# Minibinder for a Kineosporia NTP transferase domain-containing protein

Target sequence: MTHLAAVVLAGGTGQRLGGVDKGALLVGGIPLLDGVLAATSSAVRTVVVGEPRPTARAVEWTREDPPGTGPLAGLMAGVQLLDPEVTPFTGVFATDLTHLTPADVDRLLNVLLETTDAEAALFRDAEGHRQPLAAIYRTSALLTALRDLAPLPGKPMRALVRALTITEVPDLGASTDCDTPEQLAALRAHP

Starting binder sequence: MKRKIEIELFQNEDEDTVRHKFKLKRDGKSPIRIEYFVPASSPEERREILESFLEVVKSVLKRFQ

Here is the predicted structure of the unmutated complex.
Amino acid sequence: MTHLAAVVLAGGTGQRLGGVDKGALLVGGIPLLDGVLAATSSAVRTVVVGEPRPTARAVEWTREDPPGTGPLAGLMAGVQLLDPEVTPFTGVFATDLTHLTPADVDRLLNVLLETTDAEAALFRDAEGHRQPLAAIYRTSALLTALRDLAPLPGKPMRALVRALTITEVPDLGASTDCDTPEQLAALRAHP
Amino acid sequence: MKRKIEIELFQNEDEDTVRHKFKLKRDGKSPIRIEYFVPASSPEERREILESFLEVVKSVLKRFQ
């Protein structure tokens, strides 16, 4: 039995658009965060890093201190709560992944399981960009890398990616996100 | 090293929600925070959420001396 935990980053600069928490935006009448939570429902433990609010399924909330100090600080705040012996794999997801499904999460996990020298499986989008916030990491490797990179405030996700042995997985649309005012306007026009 | 433990347990009958907060402060370390904020409309759901929250608190206290 392979146990997966999920860490969802909901409060960082990249998870806000025009001062609005992206995870609270509605797509098809459902908050973006709840879509990601549905996609990661196979996780035996889910930690959301951000400002707590009610969700469709029960999750644990935490935040980095001080808040807003970058994605690595936020990731550490969440992943430090996990026990690598209980959940050897940690999925790491942004809240604005509008197309992420349970099958996509299974694909990442299966690739990581099959690639024993890899410490993480990251989606790669159609433009060739690796997606460290649409990914599954070996929990112990993730914790070690984050500790080695401390202090974490202000450091970008690419510093983490460089510290790990990664394998890339074609995203097939799974890591599509909401990043621009035009995308936000389209989502709000079709709640 | 001193440890300060704060626990707040809250039920909101108007919105059928449970909110439980845990904070661990240790000198020279960043605080550890865990919060549940979940719908719970039945006594059984509220009990299950509380039990789950307390198990997580126990785990954190064991791991973070």

All structures and binding outcomes described here were computed, and none was measured in an experiment.

## The binder's third strand

The first variant carried E35R. Binder Glu35 had rested against target Pro52 and shared a backbone hydrogen bond with target Trp61. Predicted binding was far weaker than for the starting design, which remained the running best. The variant could not be placed on the target with confidence, so its contacts are unknown. One possible reading is that this site prefers a negative charge to a positive one.

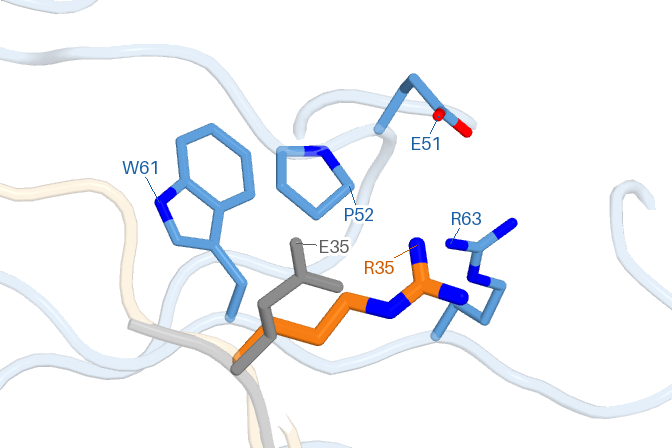
E35R overlaid on the earlier design's pose near target Glu51, Pro52, Trp61 and Arg63, with the old side chain gray, the new one orange and target residues blue. In every panel, a dashed line is a polar contact in that particular model; only those that persist from model to model count as bonds in the text.

Next, Y36M replaced a tyrosine that lay against target Glu60. The variant ranked about the same and was not kept. Methionine also reached Glu60, suggesting that a flexible nonpolar chain could stand in for the aromatic ring. A like-charge approach between binder Arg63 and target Arg45 disappeared, with no evident benefit.

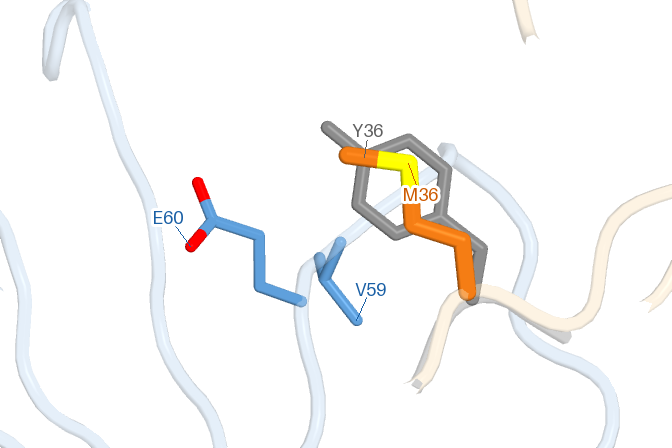
Y36M beside target Val59 and Glu60.

P39L changed a proline, further along the strand, that only grazed target Thr55. Predicted affinity increased, and this variant became the running best. Leu39 packed against target Pro54 and Thr55, and both it and binder Phe37 formed backbone hydrogen bonds with Thr55. Binder Ile34 also gained contact with target Glu60, and binder Tyr36 with target Ala58. Proline has no backbone NH and restricts the shape of the chain, so replacing it probably let the strand pair more fully with the target loop.

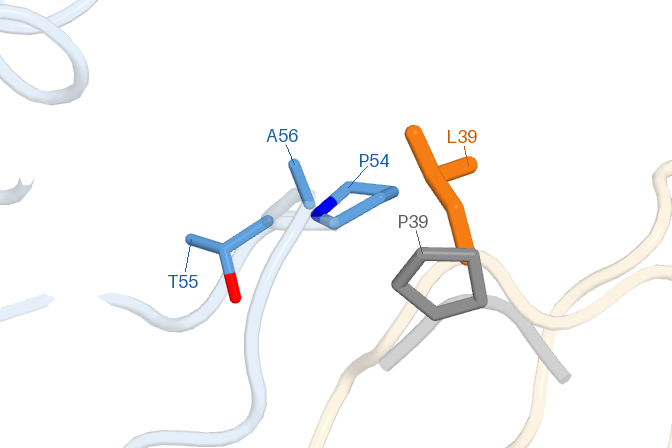
P39L with target Pro54, Thr55 and Ala56.

## The helix end and the strand's flanks

R63A shortened an arginine near the end of the binder's helix. It had hydrogen-bonded to the backbone of target Gln80, Leu81 and Leu82, touched target Asp83, and sat near the similarly charged target Arg45. The mutation was predicted to be tolerated but brought no gain, so Arg63 stayed. Alanine made no lasting contact with the target. The arginine's hydrogen bonds may have been worth little at this exposed edge, or been offset by repulsion from Arg45.

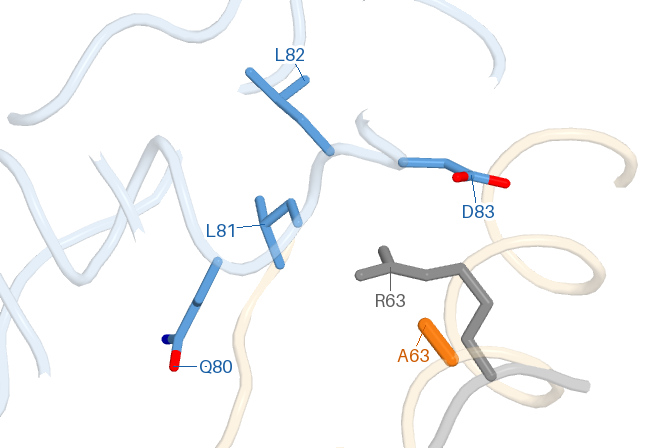
R63A near target Gln80, Leu81, Leu82 and Asp83.

The following variant combined P31R and V38W. Binder Pro31, in the loop before the strand, had touched target Asp65, while binder Val38 had sat against target Ala58. It was a much poorer predicted binder and was dropped. Arg31 merely brushed target Gln80, and Trp38 lay against target Arg57 and Ala58. The backbone bond from binder Phe37 to Thr55 was lost, as were the Ile34–Glu60 and Tyr36–Ala58 contacts. The bulky tryptophan may have pried the strand away, or the loop may have needed its rigid proline; neither mutation was tried alone.

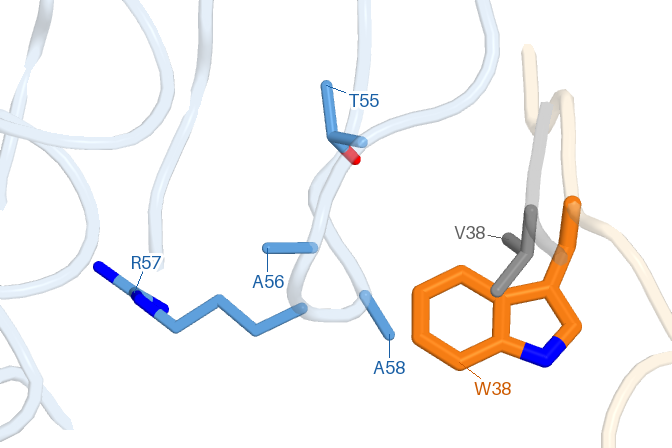
V38W with target Thr55, Ala56, Arg57 and Ala58.

R33V and Y36S were then made together. Binder Arg33 had a backbone hydrogen bond to target Thr62, and binder Tyr36 covered target Ala58, Val59 and Glu60. The pair ranked worse than the running best and was discarded. Val33 kept the Thr62 bond, but Ser36 made only glancing contact with target Val59 and Trp61. Binder residues 37 and 39 lost their backbone pairing with Thr55, Ile34 left Glu60, and binder Arg63 came near the positive target Arg147. Serine may be too small to support the strand here, although R33V could share the blame.

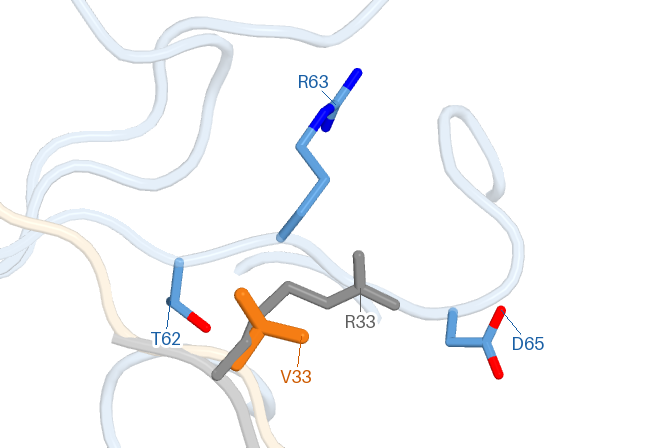
R33V beside target Thr62, Arg63 and Asp65.

## The middle of the interface

Another variant paired R19E with E35D. Arg19, on the binder's second strand, had only skimmed target Pro52, while Glu35 packed against that proline and bonded to the Trp61 backbone. Predicted affinity decreased, and neither mutation was retained. Glu19 had no persistent target contact, and Asp35 kept the same contacts as the glutamate. The contacts therefore do not account for the decrease, which could stem from the shorter acid at 35, the charge reversal at 19, or both.

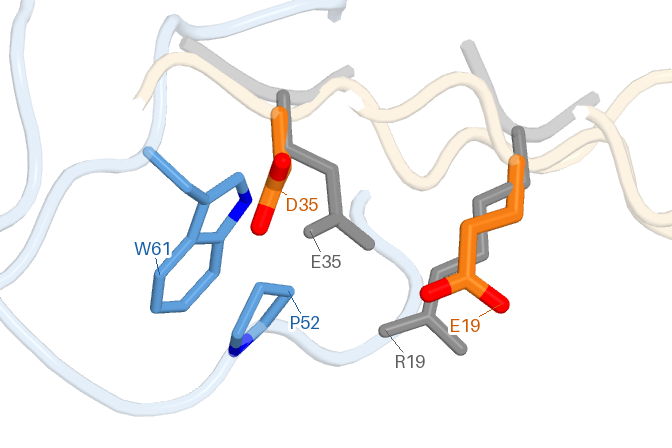
E35D and R19E with target Pro52 and Trp61.

I34L swapped one isomer for another at a binder position touching target Glu60 and Leu81. Predicted binding was weaker, so isoleucine stayed. Leu34 still met Glu60 but no longer Leu81. Further along, binder Tyr36 lost Ala58, and residues 37 and 39 lost their backbone pairing with Thr55. Isoleucine branches at the β-carbon, which favors an extended strand, whereas leucine branches one atom further out. That difference in shape plausibly unsettled the whole strand.

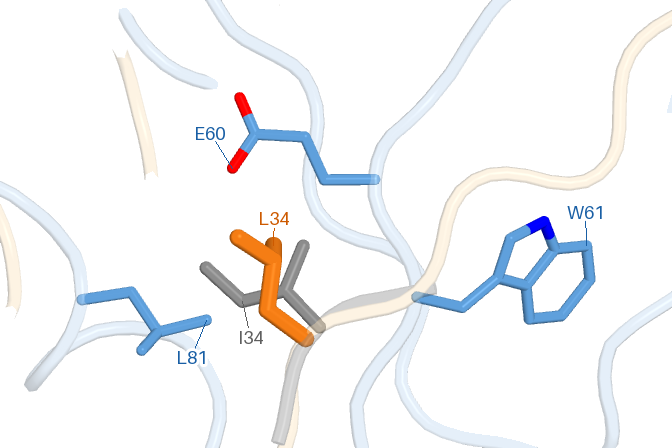
I34L among target Glu60, Trp61 and Leu81.

E35F put an aromatic ring in place of the glutamate next to target Pro52 and Trp61. It was predicted to be very damaging and was rejected. No reliable bound arrangement emerged. Aromatic rings often stack well on proline and tryptophan, but here the added bulk or the missing charge apparently mattered more.

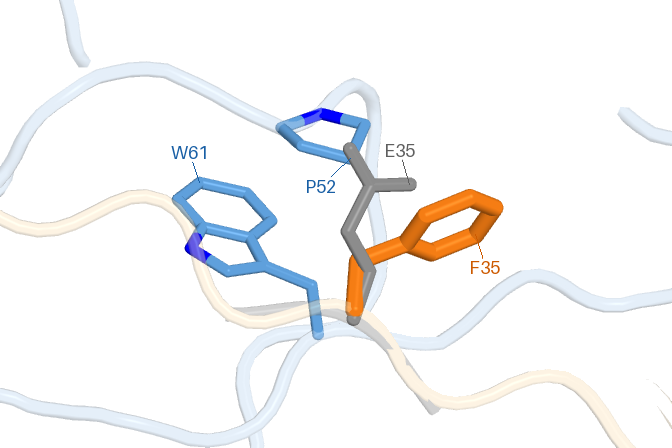
E35F near target Pro52 and Trp61.

E35M gave the same position, with its Pro52 contact and Trp61 backbone bond, an uncharged chain of similar length. This variant ranked far worse, and Glu35 was again retained. Met35 preserved both interactions and even added packing against Trp61, so the contacts offer no explanation. Arginine, phenylalanine and methionine all removed the negative charge and all fared very poorly, while the aspartate-containing variant lost less. This suggests that the charge mattered, although no salt bridge from Glu35 to the target was seen.

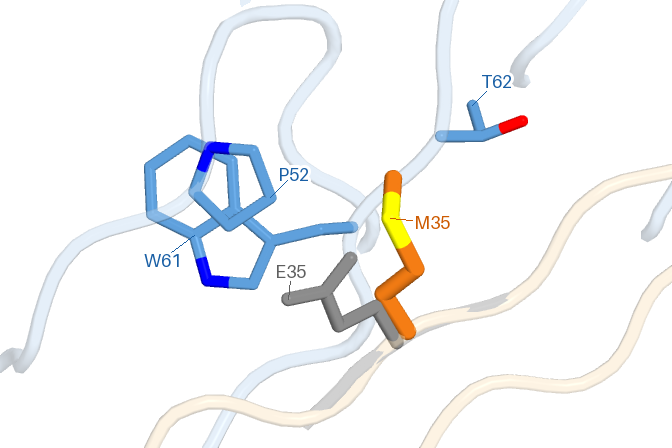
E35M with target Pro52, Trp61 and Thr62.

I34V trimmed one carbon from the isoleucine lying against target Glu60 and Leu81. The result was a better predicted binder, which took over as the running best. Val34 touched the same residues, so the gain was not a matter of new contacts. Valine keeps the β-branch that leucine lacks, and its smaller size may fit this spot more comfortably than isoleucine.

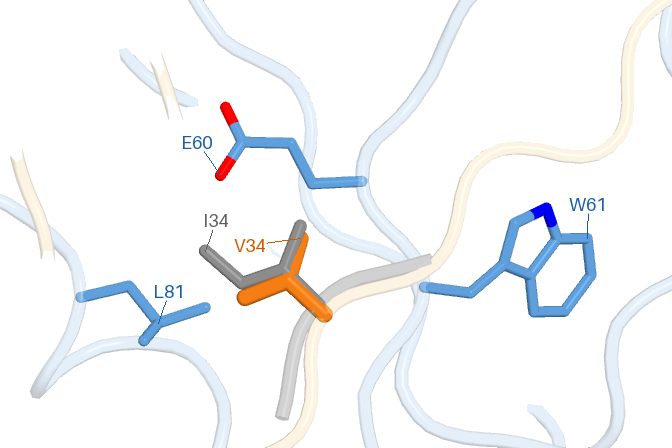
I34V among target Glu60, Trp61 and Leu81.

Y36M then returned, accompanied by F37W. Binder Tyr36 had spanned target Ala58 to Glu60, while binder Phe37 lay over target Pro52, Arg53 and Pro54 and hydrogen-bonded through its backbone to Thr55. Predicted binding was stronger, and both mutations entered the running best. Met36 only lightly touched Val59 and Glu60, Trp37 kept the phenylalanine's interactions, and binder Leu39 shifted from target Pro54 toward Ala56. A broader ring could cover the proline-rich loop more fully. Y36M alone had been neutral, which points toward the tryptophan, but that was in an earlier design and the credit cannot be firmly assigned.

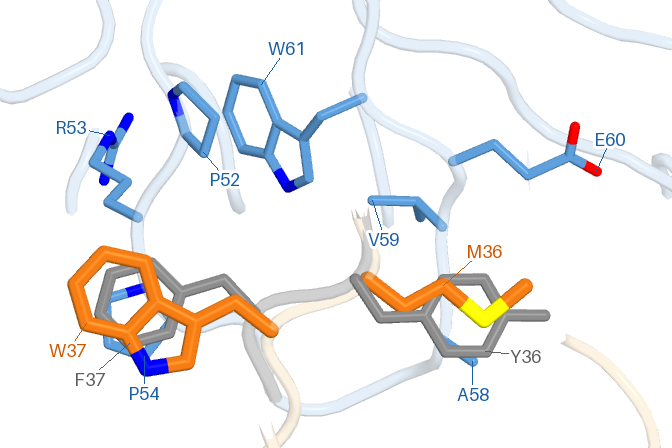
F37W and Y36M with target Pro52, Arg53, Pro54, Ala58, Val59, Glu60 and Trp61.

## The helix and loops around the strand

S52E altered a serine in the binder's helix that had no stable contact with the target. Predicted affinity fell sharply, and the mutation was set aside. The modelling gave no dependable position for the bound variant, leaving the cause uncertain. A larger, charged side chain might disturb how the helix sits against the binder's own strands, or repel nearby acidic groups.

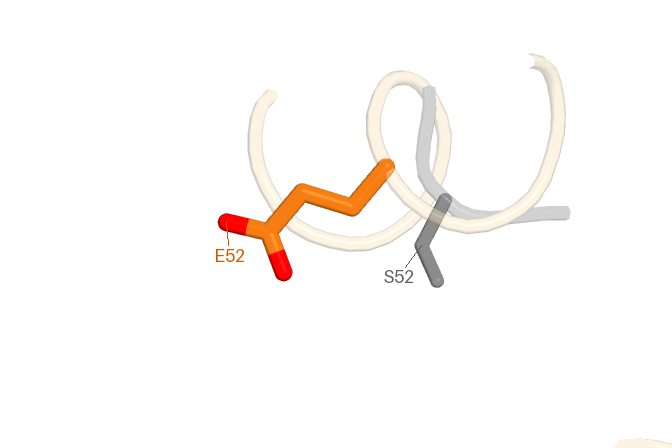
S52E overlaid on the earlier design's pose, with no target residue near enough to be drawn.

M36R and F64I came as a pair. Binder Met36 had been in light contact with target Val59 and Glu60, and Phe64, just past the binder's helix, had rested on target Gln80. Together they were predicted to be strongly damaging, and the running best was unchanged. Arg36 packed against Glu60 without a salt bridge, and Ile64 lost touch with the target. Binder Trp37 lost its hydrogen bonds to Thr55, and binder Val34 left Glu60. New packing of binder Arg33 on target Arg63, and of binder Arg63 on target Leu82, evidently did not compensate. Either the charge at 36 or the loss of the ring at 64 could have shifted the strand.

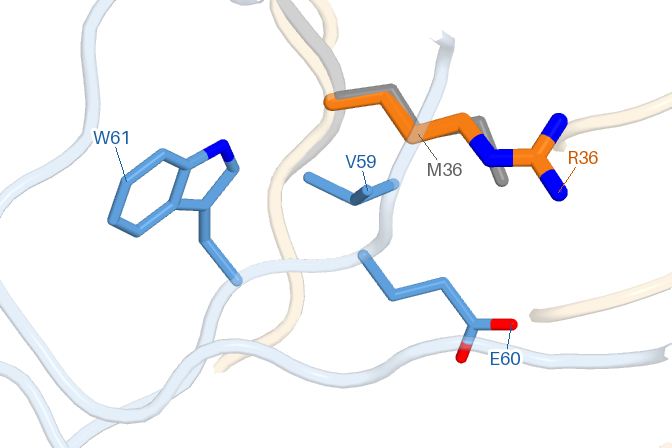
M36R beside target Val59, Glu60 and Trp61.

S41K changed a serine in the loop after the binder's third strand, where it made no regular contact with the target. Predicted affinity was essentially unchanged, and the mutation was not adopted. Lys41 also stayed clear of the target, as would fit a side chain facing solvent.

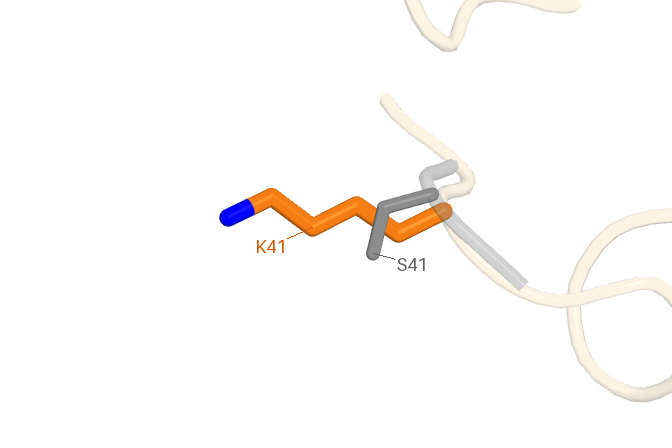
S41K, with no target residue near enough to be drawn.

## What the predictions favor

The best design carried I34V, Y36M, F37W and P39L. It ranked far better than the start, and its interface was predicted with confidence.

Final binder sequence: MKRKIEIELFQNEDEDTVRHKFKLKRDGKSPIRVEMWVLASSPEERREILESFLEVVKSVLKRFQ

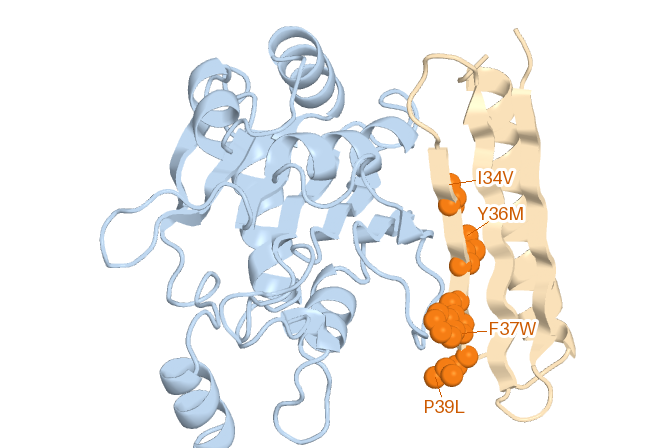
The whole final complex, with the target pale blue, the binder pale orange and side chains that differ from the start as orange spheres.

The predictions favor a binder strand, residues 33 to 39, whose backbone hydrogen-bonds to target Thr62, Trp61 and Thr55. Several of the poorer variants lost pairing with Thr55. Along that strand, they favor a small β-branched valine at 34 against target Glu60 and Leu81, glutamate at 35 beside target Pro52, and a large aromatic at 37 over target Pro52 to Pro54. Position 39 did better with leucine, which has a backbone NH, than with proline. Position 36 accepted tyrosine or methionine.

Around this core, binder Pro31 meets target Asp65, Val38 meets Ala58, Val56 meets Glu60 and Phe64 meets Gln80, though none was varied alone. Binder positions 41 and 63 tolerated the replacements tried.

The predictions argue against removing the negative charge at binder position 35, and against leucine at 34 or glutamate at 52. P31R with V38W, R33V with Y36S, R19E with E35D, and M36R with F64I were also disfavored, but that evidence applies only to each pair.